The starting design was a 113-residue nanobody that sat against a strand near the end of its target, a ribbon-helix-helix CopG family protein from Micromonospora.

Target sequence: MTEASSALTKVTVNLIPRGVDALERACARTRDTKTDTINRAIVVHALVLELVERGGGHLTVRHPNGSIERVHLL

Starting nanobody: DVQLQASGGGSVQAGGSLRLSCVASQNIDDLDEIGWYRQVPGSQRERVALIRGVFAIYAGSVEGRFTISRDNAKNSIYLQMNNLKPEDSAVYYCRAKKGREYWGQGTQVTVSS

Structure prediction before any mutation:
């Protein structure tokens, strides 16, 4: 049962071991809850997808020394 | 400790292709990152391509020509190198990070004009 006006939607997922490790490290680093960390990660991922599309299939990182790297989602 | 075994180097003409392989002693997904560096004599090792989490990251000079990939079942990564240029000639090293850095032995890539 979904309540569209309540601001929260329940989603049930299984996390792979790498995802669990990343979640635990992120929570430990920021001292946020697992729920807050997951919500932030989803918003960040959605932005990255948009930026990659706008960037021609990748992101470009310019390092302070002038070198350039291209970042692709796998 | 992580053991890394690199292979696949060789000599090719400019415009040719090579595929490098690196076998790790553990699953690729257990590593913080893994990828390829290269070094010409007299220079520092430079990062070529790596996998970190869900990202593949490429040096700008190889983007569009090189593709890094993984095969978790074989504990392996690959570097497909297309449209090779003489400036790609170097010793290529597999490097992984799991807390500490680990390096494989180098494999020579030579691209002649």
């Amino acid at each position: 049962m979904t309540e569209a006006s309540s601001a929260l939607t329940k989603v049930t997922v299984n996390l792979i071991p790498r995802g669990v490790d990343a979640l635990e490290r992120a929570c430990a680093r920021t001292r946020d809850t697992k729920t807050d960390t997951i919500n932030r990660a989803i918003v960040v991922h959605a932005l990255v997808l948009e930026l990659v599309e706008r960037g021609g299939g990748h992101l470009t990182v310019r390092h302070p020394n002038g070198s350039i790297e291209r970042v692709h989602l796998l | 400790d992580v053991q890394l075994q690199a292979s696949g180097g060789g000599s090719v003409q400019a415009g040719g292709s090579l595929r490098l392989s690196c076998v790790a002693s553990q699953n690729i997904d257990d590593l913080d990152e893994i990828g390829w560096y290269r070094q010409v004599p007299g220079s520092q090792r430079e990062r070529v391509a790596l996998i970190r989490g869900v990202f593949a990251i490429y040096a700008g000079s190889v983007e569009g020509r090189f593709t890094i990939s993984r095969d978790n079942a074989k504990n392996s990564i690959y570097l497909q190198m297309n449209n090779l240029k003489p400036e790609d000639s170097a010793v290529y090293y597999c490097r992984a990070k799991k807390g500490r850095e680990y390096w494989g032995q180098g494999t020579q890539v030579t691209v002649s004009s």

The structures and binding changes here all came from a prediction model, not from measurement. Residues are numbered sequentially along each chain, without an antibody numbering scheme.

The binder's CDR2 region ran alongside the target strand, with V54, A56, Y58 and framework residue G60 making backbone-to-backbone hydrogen bonds to target L74, H72, R70 and I68, respectively. Side chains filled in around this ladder: binder I51 and A56 rested on target L74, F55 on V71 and L73, and I57 on E69 and V71. From the framework, R47 formed a salt bridge with target E69, while E63 met target R70 and H72. On a target helix, R18 paired with D29 of the binder's CDR1, but also lay near the like charge of the binder's own R70.

Each trial modified the best design so far, called the parent.

Trial 1 changed R to D at position 52 and V to F at position 54, both in CDR2, and the complex was predicted to form more readily. R52 had lacked a steady partner, whereas D52 formed a salt bridge with target R18. That arginine left binder D29, was no longer close to binder R70, and gained a backbone hydrogen bond with binder L31. F54 kept the backbone bond to target L74 but lost valine's packing on L73. This trial alone could not divide the credit, and both substitutions were carried forward.

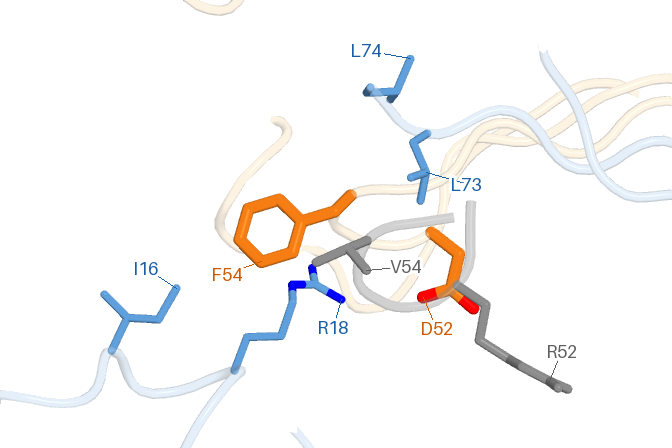
R to D at position 52 and V to F at position 54, with old side chains in gray, new ones in orange, and target I16, R18, L73 and L74 in blue. Here and below, any dashes link polar atoms that lie close in one sampled model; some don't hold up in repeat predictions, and the text doesn't count them.

Trial 2 put D to N at position 32 into CDR1, giving a binder predicted to be on par with the parent. Both residues made a backbone hydrogen bond to target R18, suggesting that the negative charge here had contributed little. The parent stayed.

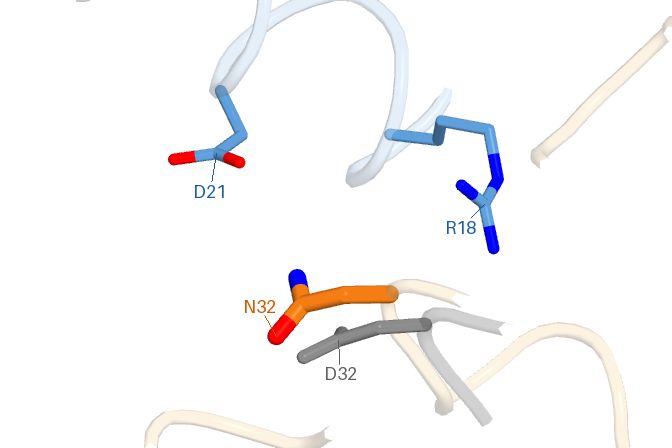
D to N at position 32, beside target R18 and D21.

For trial 3, F to V at position 54, binding was expected to be far weaker than the parent's. This reversal kept D52, so it showed that phenylalanine mattered in its own right. Both residues made the same backbone bond to target L74, leaving the large drop unexplained by the contacts. F54 was retained.

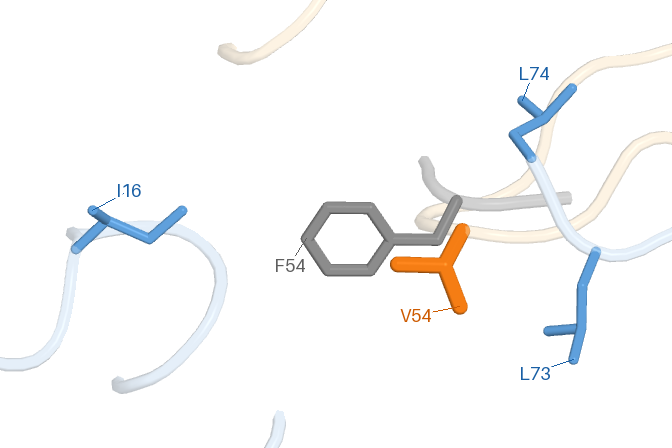
F to V at position 54, with target I16, L73 and L74.

In trial 4, the model suggested that F to Y at position 54 with Y to I at position 58 had little effect on binding. The backbone bonds to target L74 and R70 survived, although I58 lost tyrosine's contact with target H72. Another aromatic ring seemed acceptable at 54, and the ring at 58 looked dispensable. Neither substitution was kept.

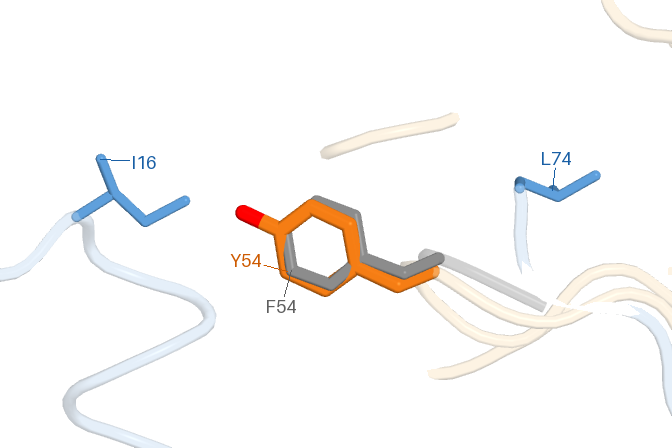
F to Y at position 54, near target I16 and L74.

Trial 5 combined D to S at position 52 with F to L at position 55, and the complex was predicted to form about as readily as before. Serine gave up the salt bridge to target R18, while leucine covered target V71 and L73 as phenylalanine had. Unless the two changes offset each other, that bridge was less important than it looked. The parent was unchanged.

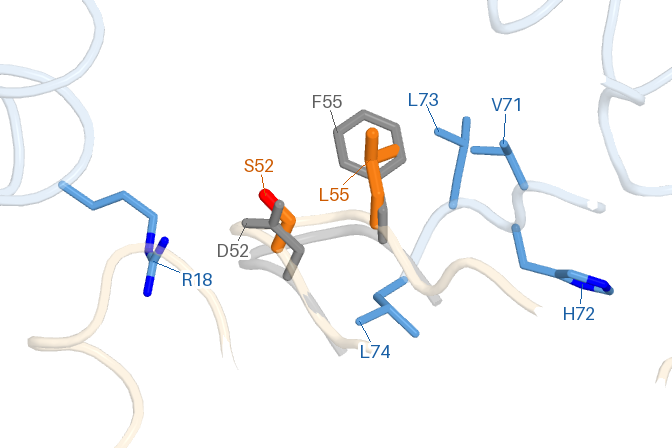
D to S at position 52 and F to L at position 55, with target R18 and V71 through L74.

Trial 6, D to M at position 52 plus F to V at position 54, gave a poorer predicted binder and was set aside. Methionine found no steady contact to replace the bridge to target R18, and valine kept the backbone bond to target L74. Since valine had already hurt on its own, it was the likelier cause.

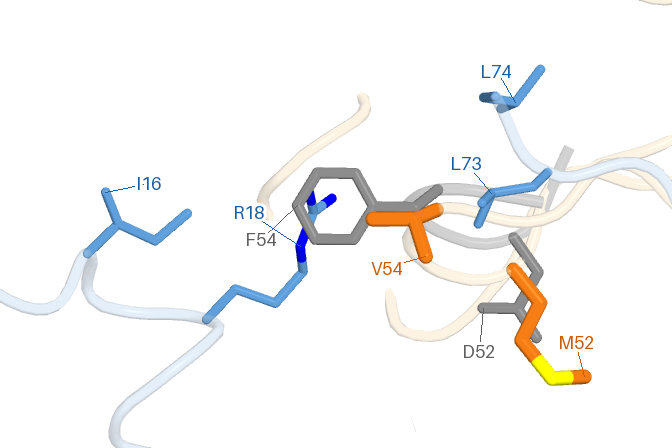
D to M at position 52 and F to V at position 54, with target I16, R18, L73 and L74.

With D to P at position 32 in trial 7, expected binding matched the parent's. Proline lay against target R18 in place of the earlier backbone hydrogen bond. Elsewhere, binder F54 gained contact with target I16, while binder L31 lost its bond to R18 and F55 came off target V71. These gains and losses may have cancelled, and the parent stood.

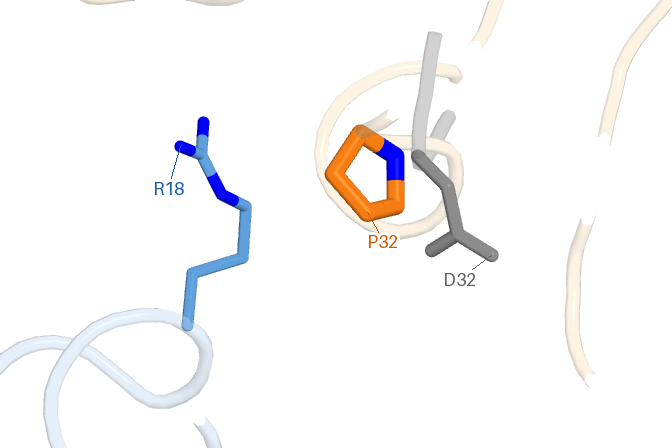
D to P at position 32, next to target R18.

Trial 8 introduced A to Y at position 56 and I to Y at position 57, which the model indicated would greatly diminish binding. In the parent, A56 bonded to the backbone of target H72 and nestled against L74, while I57 lay across target E69 and V71. The variant could not be placed on the target with confidence, so its contacts were unknown. Two bulky rings may have crowded the paired strands, though neither could be blamed alone. Both were dropped.

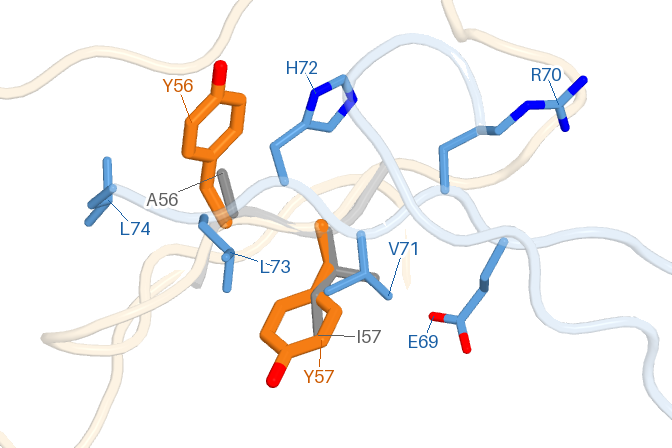
A to Y at position 56 and I to Y at position 57, with target E69 through L74.

When trial 9 changed D to Y at position 32, the complex was predicted to form more readily. Tyrosine packed against target R18, where aspartate had made a backbone hydrogen bond. An aromatic ring offers a broad face to arginine's flat, positively charged end, which may explain the gain. Binder F55 lost its contacts with target V71 and L73, yet this variant became the parent.

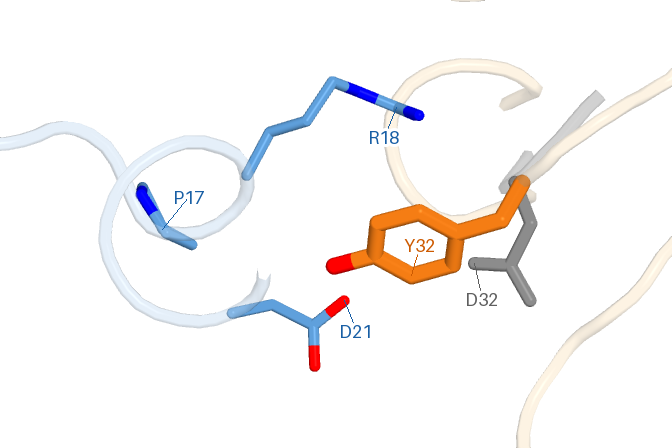
D to Y at position 32, with target P17, R18 and D21.

Trial 10 paired Y to L at position 32 with F to G at position 54, yielding a far poorer binder in the prediction. Leucine only grazed target R18, D21 and R25. Glycine preserved the backbone bond to target L74, but had no side chain to reach target I16, which F54 touched in this parent. Either loss of packing could have contributed, and the pair was discarded.

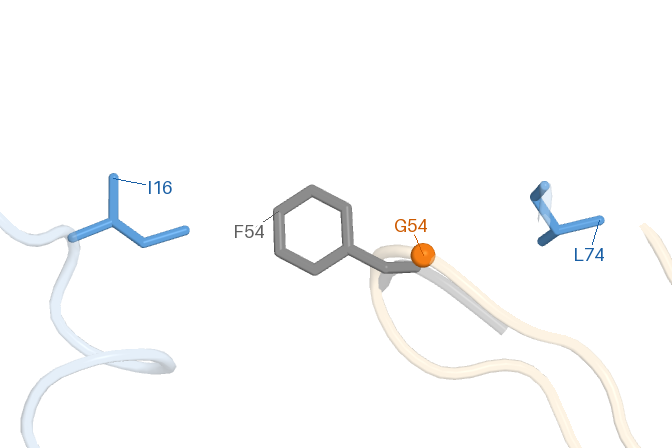
F to G at position 54, beside target I16 and L74.

For trial 11, G to L at position 53, binding was expected to be stronger than the parent's. This CDR2 glycine had only brushed target R18 and L74, whereas leucine settled against R18. Arginine has a nonpolar stretch beneath its charge, which plausibly suited a hydrophobic neighbor. Binder D29 and L31 lost their backbone hydrogen bonds to R18, apparently an affordable trade. L53 joined the parent.

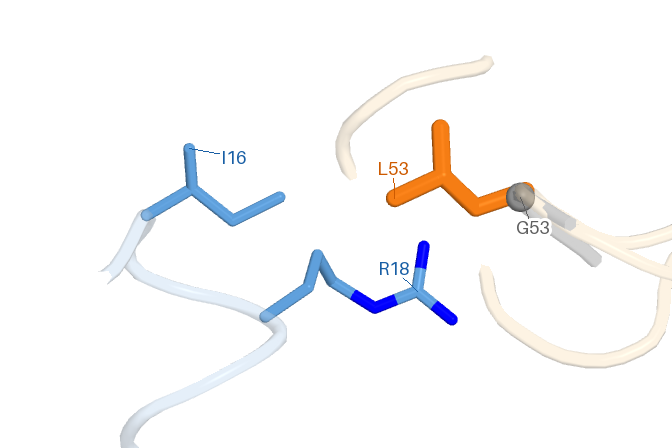
G to L at position 53, with target I16 and R18.

According to the model, trial 12's A to P at position 56 sharply diminished binding. The contacts did not show why: proline retained a backbone bond with target H72 and touched both H72 and L74, while binder L31 and F55 regained contacts with target R18 and L73, respectively. Proline lacks a backbone amide hydrogen and restricts the chain's shape, so it may have paired poorly with the target strand. A56 stayed.

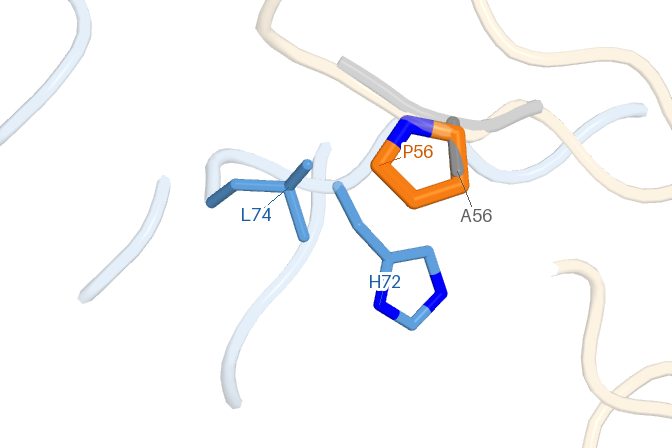
A to P at position 56, alongside target H72 and L74.

Trial 13 changed L to G at position 53 and F to G at position 54, and the complex was predicted to form far less readily. Position 53 lost its hold on target R18, while the backbone bond from 54 to target L74 persisted. Renewed contacts from binder L31 to target R18 and binder F55 to target V71 did not compensate. Besides removing two side chains, adjacent glycines probably made the loop floppier. The parent was kept.

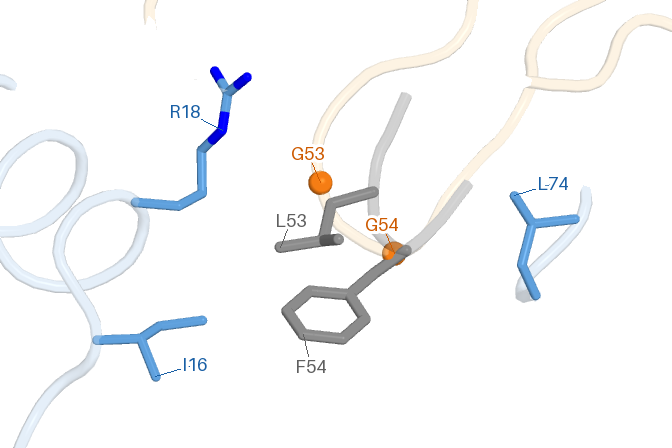
L to G at position 53 and F to G at position 54, with target I16, R18 and L74.

Trial 14, Y to W at position 58, produced a binder modelled as level with the parent. Tryptophan held the backbone bond to target R70 but lost the packing on H72. At the target helix, binder Y32 gained packing on D21, binder D52 packed against R18, and binder E33 formed a salt bridge with R18. The extra contacts brought no clear benefit, so Y58 remained.

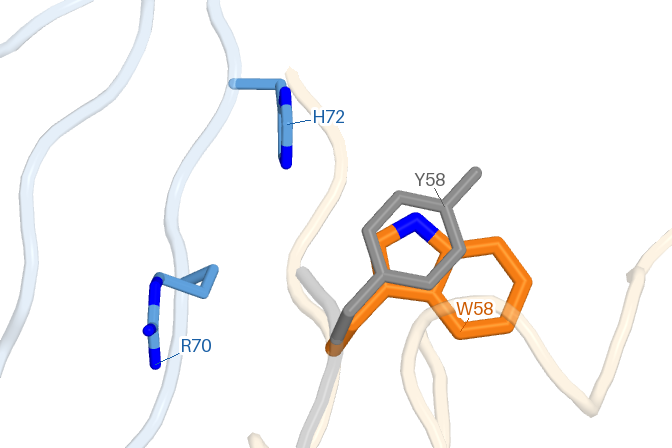
Y to W at position 58, near target R70 and H72.

For K to W at position 97 in trial 15, binding was expected to be about the same as the parent's. Neither residue at this CDR3 position touched the target consistently, which probably explains why such different chemistry mattered so little. Binder D29 regained a backbone hydrogen bond to target R18, but the substitution was not adopted.

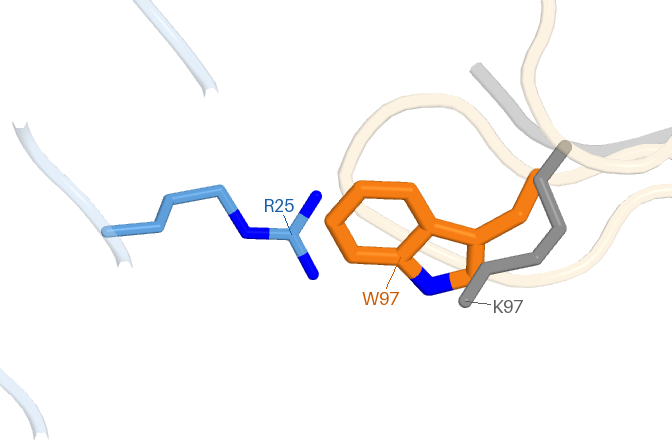
K to W at position 97, shown with target R25.

In trial 16, the model indicated that Y to I at position 32 left binding essentially unchanged. In this parent, Y32 both packed against target R18 and hydrogen-bonded to R18 and D21. Isoleucine kept only the packing, suggesting that with L53 present, neither those bonds nor an aromatic ring was essential. Tyrosine stayed in place.

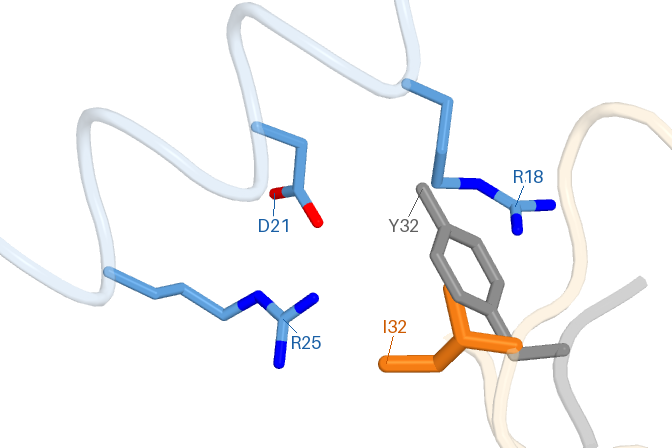
Y to I at position 32, with target R18, D21 and R25.

Trial 17 combined L to S at position 31 with F to S at position 54, and the complex was predicted to form less readily. Position 31 only skimmed target R18 either way, and S54 maintained the backbone bond to target L74. However, binder Y32 lost its packing on target R18 and its hydrogen bond to D21. The larger side chains may have helped position their neighbors, though their roles were not separated. Neither serine was kept.

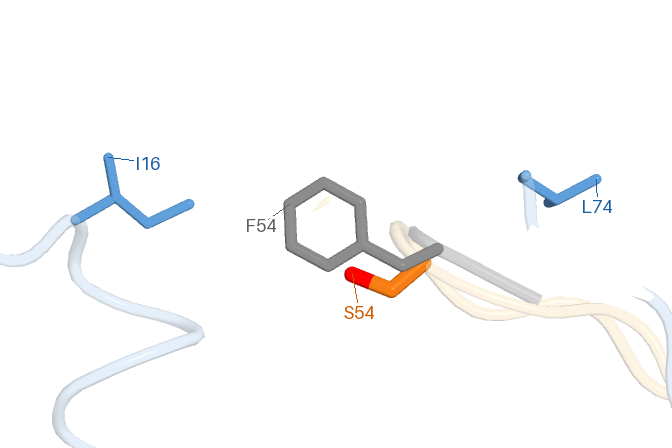
F to S at position 54, near target I16 and L74.

Trial 18, F to L at position 54 with I to A at position 57, gave a far poorer predicted binder. L54 kept the backbone bond to target L74, while A57 still touched target V71 but no longer reached E69. Binder D29 and L31 regained backbone bonds to target R18, and F55 returned to target V71, without rescuing the result. The missing ring, the shorter side chain at 57, or both could have been responsible. The parent stood.

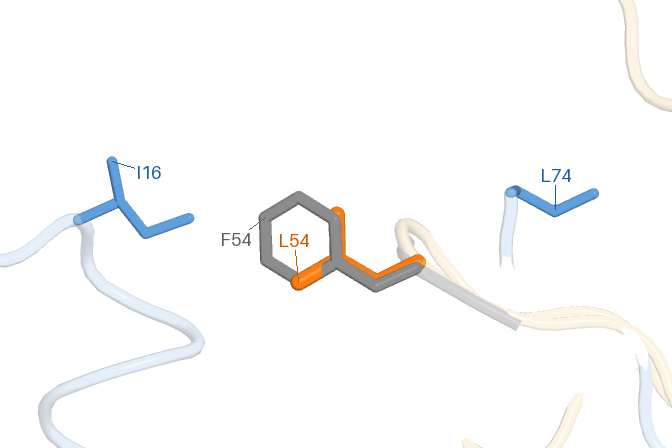
F to L at position 54, with target I16 and L74.

The best design overall came from trial 11 and was predicted to bind far better than the start, with a confidently modelled interface. It carried D to Y at position 32, R to D at position 52, G to L at position 53 and V to F at position 54.

Final nanobody: DVQLQASGGGSVQAGGSLRLSCVASQNIDDLYEIGWYRQVPGSQRERVALIDLFFAIYAGSVEGRFTISRDNAKNSIYLQMNNLKPEDSAVYYCRAKKGREYWGQGTQVTVSS

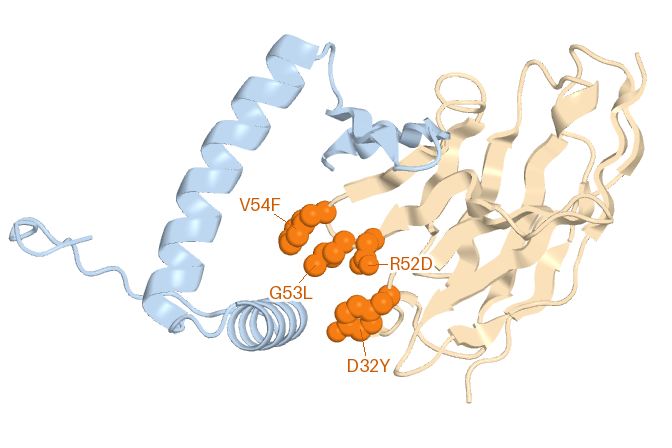
The whole final complex, with the target in pale blue, the binder in pale orange and the side chains that differ from the start as orange spheres.

For this target, the predictions favored a binder that paired with the strand while also packing around R18 on the helix. Binder positions 54, 56, 58 and 60 supplied the backbone ladder, supported by hydrophobic I51 and I57 and by charged R47 and E63 facing target E69 and H72. Position 54 did best with an aromatic ring: every variant that removed it fared worse, although its contacts never fully explained why. A small alanine at 56 beside isoleucine at 57 suited the strand, whereas 55 and 58 accepted other sizeable hydrophobic residues.

Around target R18, the predictions favored side chains that could pack against it, with leucine at binder position 53 and tyrosine at 32, where isoleucine did as well once L53 was present. Aspartate at 52 offered a complementary charge but appeared replaceable. The changes to avoid were a nonaromatic residue at 54, proline at 56, paired tyrosines at 56 and 57, and a return to glycine at 53. Shrinking I57 also looked risky, though it was never tried alone.